# Designing an antibody against glycerophosphoryl diester phosphodiesterase

The target is glycerophosphoryl diester phosphodiesterase from Pseudomonadota: MPRGLLLDTLWSGWLETALTLDCIAVVCNQDLWDGSSVTQARSAGLRLLAYTVNDEWAAQRLTALGIDGIITDRVDLFAPAAG

The starting antibody Fv, numbered sequentially along each chain, is: VH: EVQLQESGPSLVKPSQTLSLTCSVTGDSITSGYWSWIRKFPGNKLEYMGYIYYSGRTYYHPSLKSRISITRDTSKNQYYLQLNSVTTEDTATYYCASDPDYVWGAGTTVTVSS VL: DIVLTQSPATLSVTPGDSVSLSCRASQSINSLLHWYQQKSHESPRLLIKYATTRLSGIPSRFSGSGSGTDFTLSINSVETEDFGMYFCQQLFTSPLTFGGGTKLEIK

Backbone model:
Amino acid sequence: MPRGLLLDTLWSGWLETALTLDCIAVVCNQDLWDGSSVTQARSAGLRLLAYTVNDEWAAQRLTALGIDGIITDRVDLFAPAAG
Amino acid sequence: EVQLQESGPSLVKPSQTLSLTCSVTGDSITSGYWSWIRKFPGNKLEYMGYIYYSGRTYYHPSLKSRISITRDTSKNQYYLQLNSVTTEDTATYYCASDPDYVWGAGTTVTVSS
Amino acid sequence: DIVLTQSPATLSVTPGDSVSLSCRASQSINSLLHWYQQKSHESPRLLIKYATTRLSGIPSRFSGSGSGTDFTLSINSVETEDFGMYFCQQLFTSPLTFGGGTKLEIK
């Protein structure tokens, strides 16, 4: 079963732990993603998810950073990809 | 319409604490990032830090030992406290919203004996 | 810290001229760059977000381009109300930083 590492903080060794556990994704609180953390996780081949993204401004920022997906309560604002 | 208004003293003595208030109307500070930014004489801008909707804060590393950003969500206000000021802290201080891209009018603070 | 270098420091033009203002980042910042205008005695106003997206209410003569490290704010047919300071800001990583500014002034 594919695994994701769920993070509330970027504690020391989070990336190494994700790789040791054979995770395919890292799921972070949205305010933890920035250019540095995205670059690190992307370079390791992980999918990057953010939670809980309920505002369009936050989704726009995360898209510009290159996040792969969001977890949201606002299904009225954020439609699944049509393709 | 979102509006931000800075308030506080215009003159502070060296070694004292600078305290500013940002009053926000038209949006709740429980969403987005709420920032303090200052402009020095000579037009240099410095992003001092922010308080995130969760209450988490982020501070510029050069200020980390003496800055505090706090909020009162019931008043829809957030605050800057900068300890141990020197004349180098003389600047125009702005509060700003990251979700609405709106800045306050700014308040000029002079640090002088 | 990511350094944003704006050039030129001052750009003197006649109304009606078209101009380009440069912002260069010390490392790639994707498209996480904002452009602000600040006129005398006013607070900064956001013109362009995420390198290319013009905010509602900003005249169409303003446009942004670029990604990675090299960014440009273009003003097609400068009007007298456009004179003032222009700043870029990166939002890629903390600390968030601003460029040193370009002063757009009348020739």

Every structure and binding outcome described here comes from computational prediction rather than measurement.

## 1. Light L32Y

Does light L32Y make the antibody bind better? No, it is predicted to bind worse, so the starting design remains the parent sequence, the best so far.

Light L32, in CDR-L1, rests against target A64 and L65. The larger tyrosine keeps L65 but trades A64 for G35, while light N30 and K49 lose their hydrogen bonds to the target. The ring may unsettle the light chain's fit, and new heavy-chain contacts apparently do not compensate.

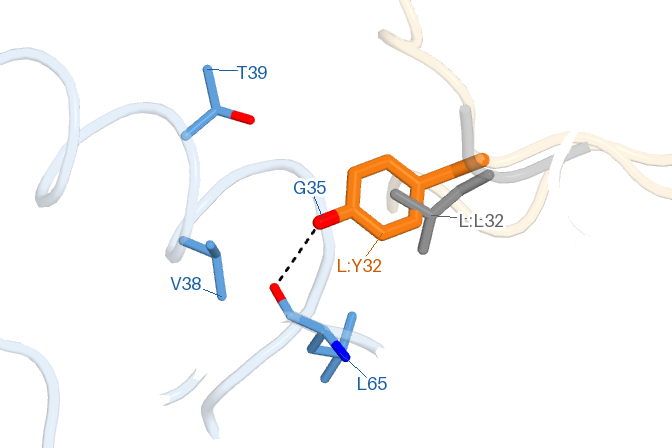
Light L32Y, with the old binder laid onto the new pose, shows the old side chain in gray, the new in orange and target G35, V38, T39 and L65 in blue. Throughout, dashed lines are the polar contacts of just the one model drawn; the description keeps to bonds found in a majority of the models.

## 2. Light S94K

Should we keep or toss light S94K? Either would do, as predicted binding is about the same. The parent sequence stays.

Light S94, in CDR-L3, only grazes target D34. Lysine forms a salt bridge with target D31 and hydrogen-bonds to its backbone. However, heavy R56 loses its own bridge to D31, among other shifts, so gains and losses may cancel.

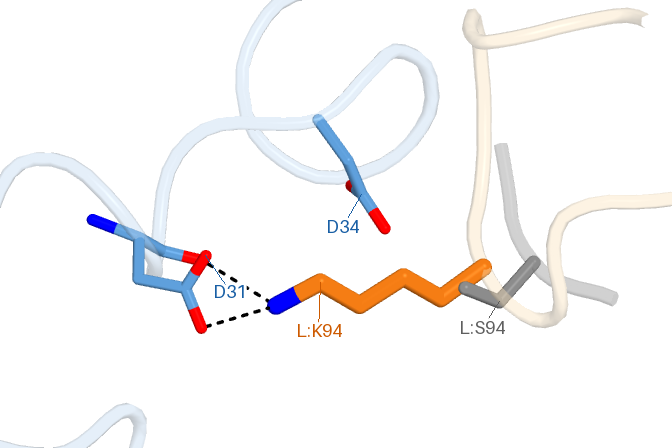
Light S94K is shown with target D31 and D34.

## 3. Heavy Y52R + heavy S54D + light Y50T

Is binding impaired by heavy Y52R + heavy S54D + light Y50T? Yes, severely in the prediction, and the candidate is dropped.

In the parent sequence, heavy Y52 in CDR-H2 contacts target Q30, D31 and W57, and heavy S54 brushes D31. Light Y50 in CDR-L2 lies against target Q60, R61 and A64. The candidate cannot be placed reliably, so its contacts are unknown. Removing the rings and putting an acid near target D31 could each contribute.

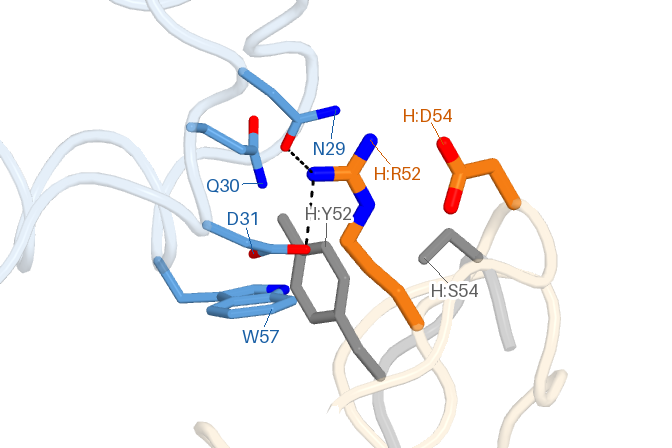
Heavy Y52R + heavy S54D are shown with target N29, Q30, D31 and W57.

## 4. Heavy D98E + light T93D + light S94K

After heavy D98E + light T93D + light S94K, does the antibody bind more or less avidly? More avidly, the prediction suggests, and this becomes the parent sequence.

In CDR-H3, the longer heavy E98 reaches target W57, where aspartate had no stable contact. Light D93 turns threonine's glancing touch into hydrogen bonds with the backbone of target G35 and S36 and the S36 side chain, despite the negative D34 nearby. Aspartate often suits the start of a helix in this way. Light K94 forms salt bridges with target D31 and D34. Since that lysine alone was neutral, the gain seems to need at least one of its companions.

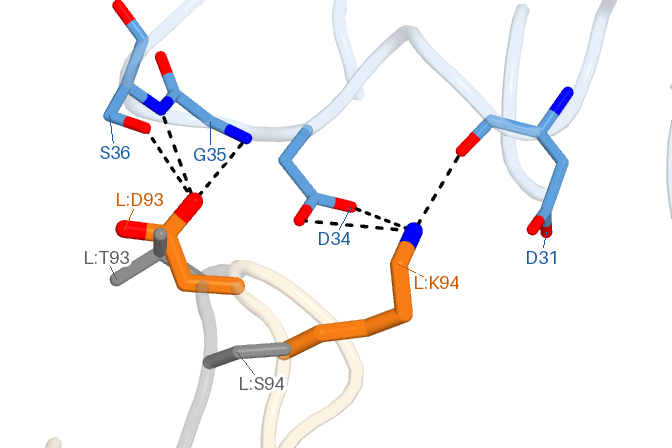
Light T93D + light S94K are shown with target D31, D34, G35 and S36.

## 5. Light D93R

Does light D93R improve binding? No, modelled binding weakens, and aspartate stays.

A positive charge might look attractive beside target D34, but arginine merely leans on S36, giving up the hydrogen bonds to G35 and S36. Light K94 also loses its salt bridge to target D34. Hydrogen-bond geometry seems to matter more here than simple charge matching.

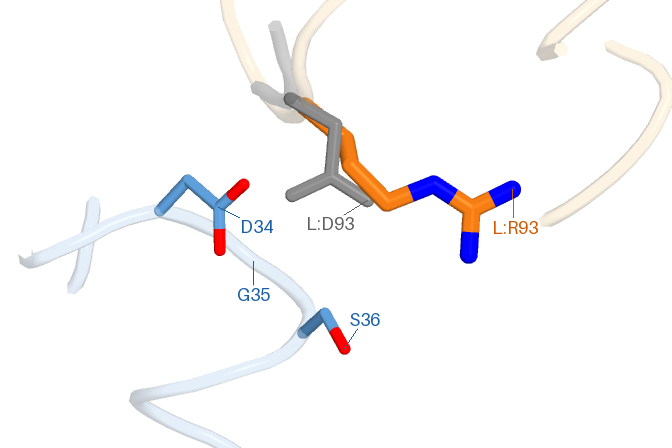
Light D93R is shown with target D34, G35 and S36.

## 6. Heavy R56G

Is heavy R56G one to keep or toss? Either, since computed binding hardly changes. The parent sequence retains arginine.

Heavy R56, in CDR-H2, pairs with target D8 and touches N29, and glycine does neither. Heavy Y33 and Y53 gain contacts around target N54, D55 and A58. These may compensate, or the salt bridge may simply be worth little.

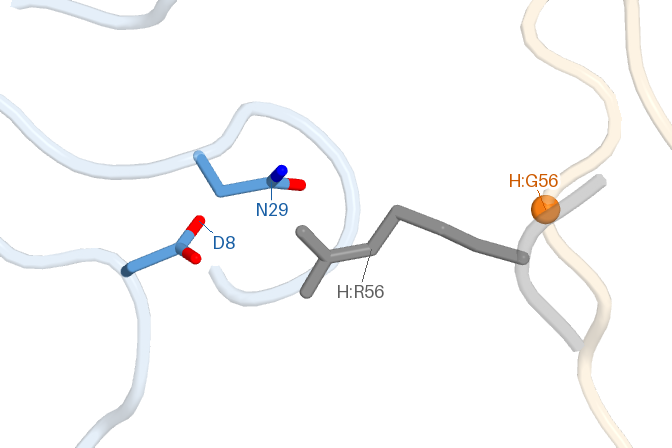
Heavy R56G is shown with target D8 and N29.

## 7. Heavy Y101F + light Y50T + light F92D

Does binding suffer with heavy Y101F + light Y50T + light F92D? No, it is predicted to be preserved, though the candidate is not adopted.

Heavy F101, in CDR-H3, still meets target W57 but lacks the hydroxyl that bonded to Q60. Light T50 exchanges target Q60, R61 and A64 for W57. Light D92 loses the ring's packing against target G35 and L65 but keeps its backbone hydrogen bonds, which need no particular side chain. New contacts from heavy Y33 and Y53 may offset the losses. Tolerance of light Y50T here casts suspicion on the heavy mutations in candidate 3.

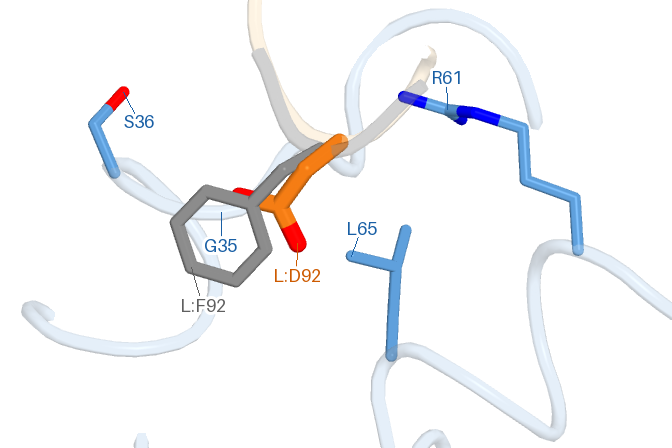
Light F92D is shown with target G35, S36, R61 and L65.

## 8. Heavy P99S

With heavy P99S, is the target held more or less tightly? More tightly, by prediction, and serine joins the parent sequence.

Heavy P99, in CDR-H3, only skims target W57. Serine makes a hydrogen bond to target D55, an acid to which proline has nothing to donate. Heavy Y53 also gains bonds to target Q30 and the N54 backbone, so the benefit may combine a new polar contact with better seating of neighboring loops.

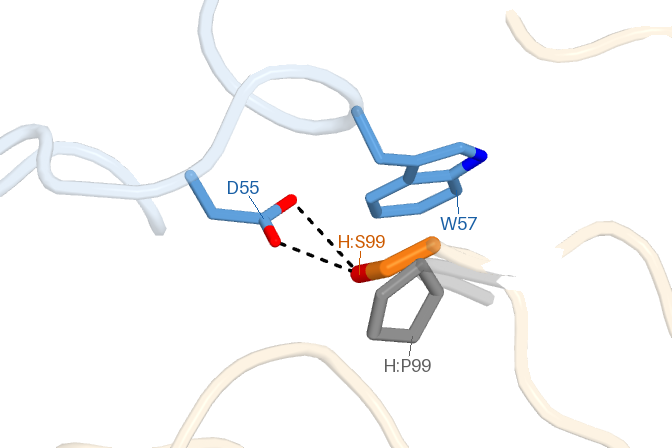
Heavy P99S is shown with target D55 and W57.

## 9. Light S31N

Does light S31N strengthen binding? No, predicted binding stays about level, and serine remains.

Light S31, in CDR-L1, has no lasting contact with the target, and asparagine only just reaches target A64. The position probably lies too near the rim for this small change to matter.

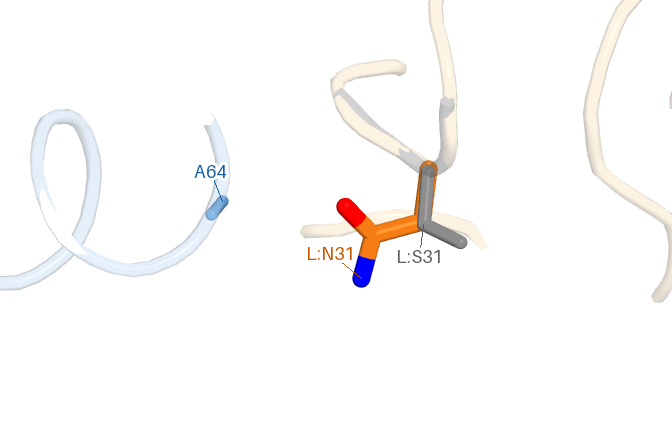
Light S31N is shown with target A64.

## 10. Heavy S99K + light D93T + light K94P

Do we keep or toss heavy S99K + light D93T + light K94P? Toss it, because modelled binding worsens.

Heavy K99 lies against target W57 instead of bonding to D55. Light T93 gives up the hydrogen bonds to target G35 and S36, and light P94 touches target D34 without lysine's salt bridges. Each mutation removes polar contacts, which plausibly explains the decline, but their shares cannot be separated.

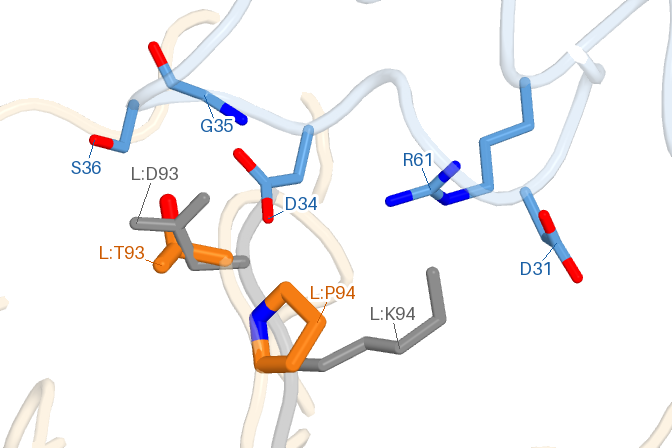
Light D93T + light K94P are shown with target D31, D34, G35, S36 and R61.

## 11. Light L91Q

Is binding impaired by light L91Q? No, it holds up in the prediction, and the parent sequence is unchanged.

Light L91, in CDR-L3, touches target W57 and bonds to R61 through its own backbone. Glutamine preserves both interactions and adds packing against target R61, apparently to little effect.

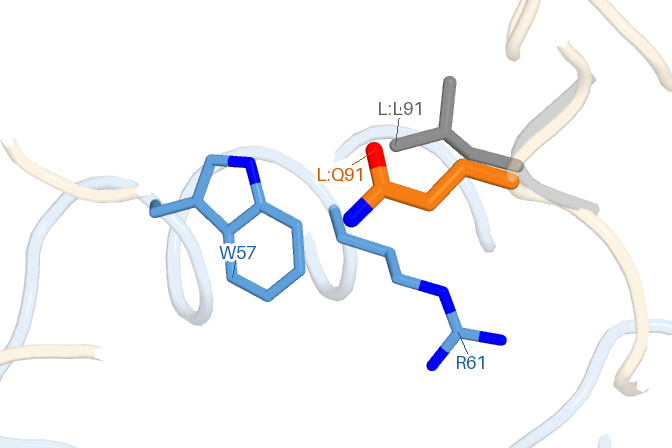
Light L91Q is shown with target W57 and R61.

## 12. Light L96F

After light L96F, does the antibody bind more or less avidly? More avidly, according to the computation, and the mutation is carried forward.

Light L96, in CDR-L3, makes no consistent contact, whereas phenylalanine reaches target R61. An aromatic face suits arginine's flat, positive end, which may explain the gain. Contacts shift elsewhere too: heavy R56 regains its salt bridge to target D31 as heavy Y50 lets go of that residue.

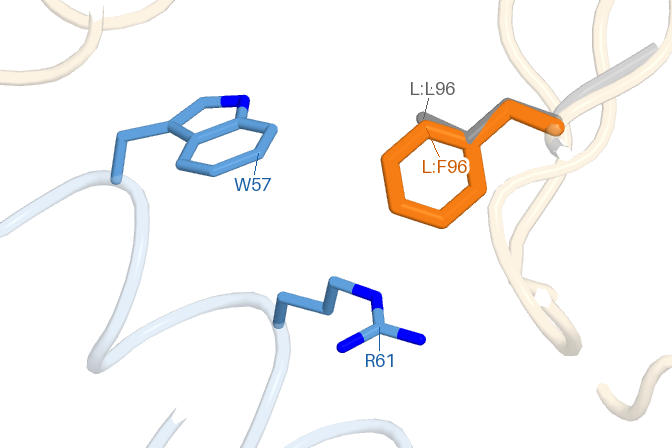
Light L96F is shown with target W57 and R61.

## 13. Light N30L

Does light N30L make for better binding? No, binding is expected to stay about the same, so asparagine remains.

At this CDR-L1 position, both residues only brush target A64 and L65. Leucine matches that nonpolar patch chemically, but probably buries too little surface to help.

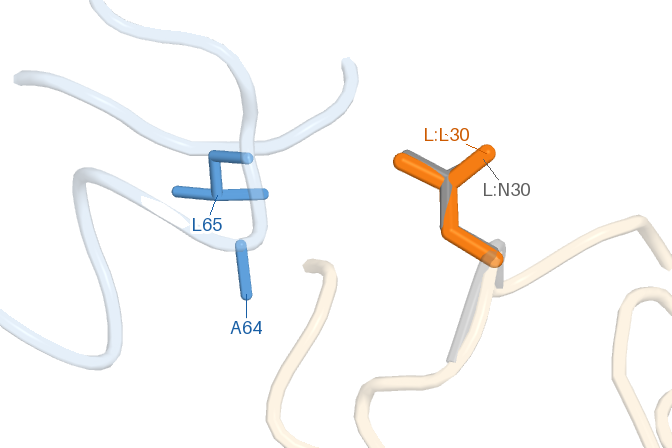
Light N30L is shown with target A64 and L65.

## 14. Heavy Y101F + light L91F + light F96V

Should heavy Y101F + light L91F + light F96V be kept or tossed? Tossed, as predicted binding is far worse.

Heavy F101 loses the hydrogen bond to target Q60, as does light K49 in the framework. Light F91 packs against target R61 rather than W57, and the small light V96 no longer reaches R61. Candidate 12 makes the missing ring at light 96 a reasonable suspect, although this combination does not isolate it.

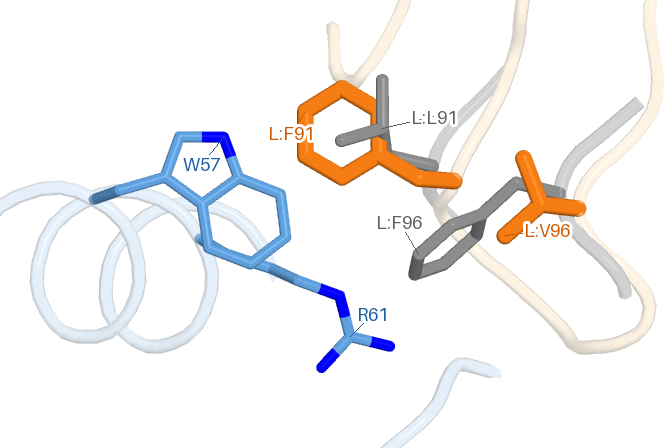
Light L91F + light F96V are shown with target W57 and R61.

## 15. Heavy Y33H

Does heavy Y33H harm binding? No, computed binding is preserved, but without a gain tyrosine stays.

Heavy Y33, in CDR-H1, bonds to target Q30 and rests against W57 and A58. Histidine keeps the Q30 and W57 contacts and trades A58 for a hydrogen bond to target D55. The smaller, more polar ring seems an even exchange.

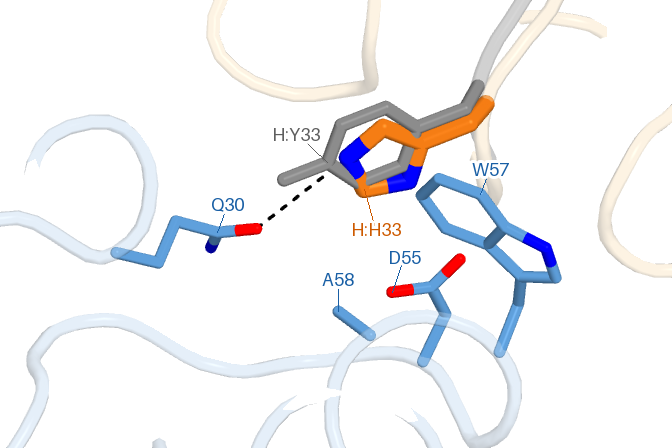
Heavy Y33H is shown with target Q30, D55, W57 and A58.

## 16. Light L91F

With light L91F alone, is binding tighter or looser? Apparently neither, as the prediction is about unchanged. Leucine stays.

Phenylalanine moves the packing from target W57 to R61 and retains the backbone hydrogen bond. Heavy Y101 and light K49 lose their bonds to target Q60 with no evident net cost. Heavy Y101F was also tolerated in candidate 7, so the large drop in candidate 14 probably reflects light F96V or the mutations acting together.

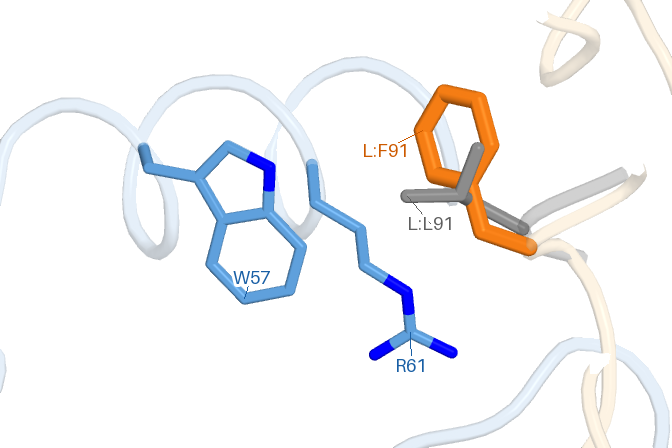
Light L91F is shown with target W57 and R61.

## 17. Heavy E98I + light N30L + light F92Y

Does heavy E98I + light N30L + light F92Y improve binding? No, modelled binding is much the same, and the parent sequence stands.

Heavy I98 meets target W57 as glutamate did, suggesting that charge is dispensable there. Light L30 remains at the fringe of target A64 and L65. Light Y92 keeps phenylalanine's contacts and adds a hydrogen bond to target T39, which may only repay the cost of taking its hydroxyl out of water.

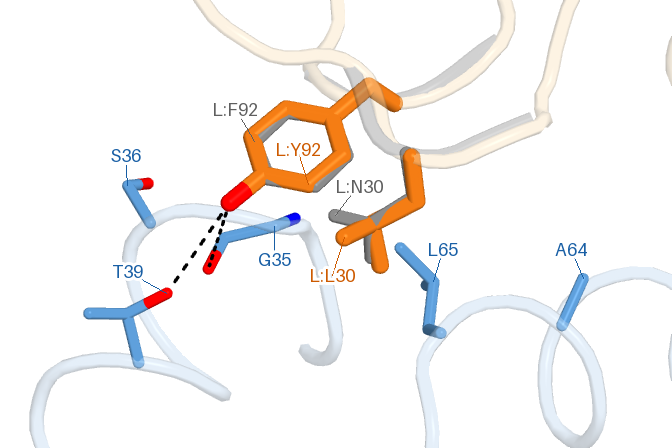
Light F92Y + light N30L are shown with target G35, S36, T39, A64 and L65.

## What the predictions favor

The best design is candidate 12, predicted to bind far better than the start, with a confidently modelled interface. It carries heavy D98E + heavy P99S + light T93D + light S94K + light L96F.

Its sequence is: VH: EVQLQESGPSLVKPSQTLSLTCSVTGDSITSGYWSWIRKFPGNKLEYMGYIYYSGRTYYHPSLKSRISITRDTSKNQYYLQLNSVTTEDTATYYCASESDYVWGAGTTVTVSS VL: DIVLTQSPATLSVTPGDSVSLSCRASQSINSLLHWYQQKSHESPRLLIKYATTRLSGIPSRFSGSGSGTDFTLSINSVETEDFGMYFCQQLFDKPFTFGGGTKLEIK

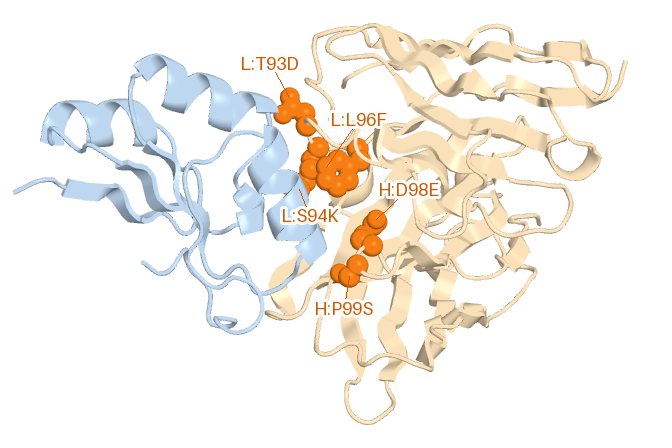
The final complex shows the target in pale blue and the antibody in pale orange, with side chains that differ from the start as orange spheres.

The clearest predicted preferences, each tested alone, are a small hydrogen-bond donor at heavy 99 for target D55 and an aromatic ring at light 96 for target R61. The predictions also favor aspartate at light 93 for the backbone of target G35 and S36. Less certainly, they favor accompanying it with lysine at light 94 for target D31 and D34, and a side chain at heavy 98 that reaches target W57.

Heavy Y52 and Y53 support the modelled interface around target Q30, and light L32 covers target A64 and L65. Heavy 33 and 56 and light 30, 31 and 91 tolerate the single mutations tried, without benefit. The predictions disfavor tyrosine at light 32 and arginine at light 93, along with combinations that put charges at heavy 52 and 54, strip the polar contacts from heavy 99 and light 93 and 94, or remove the ring at light 96.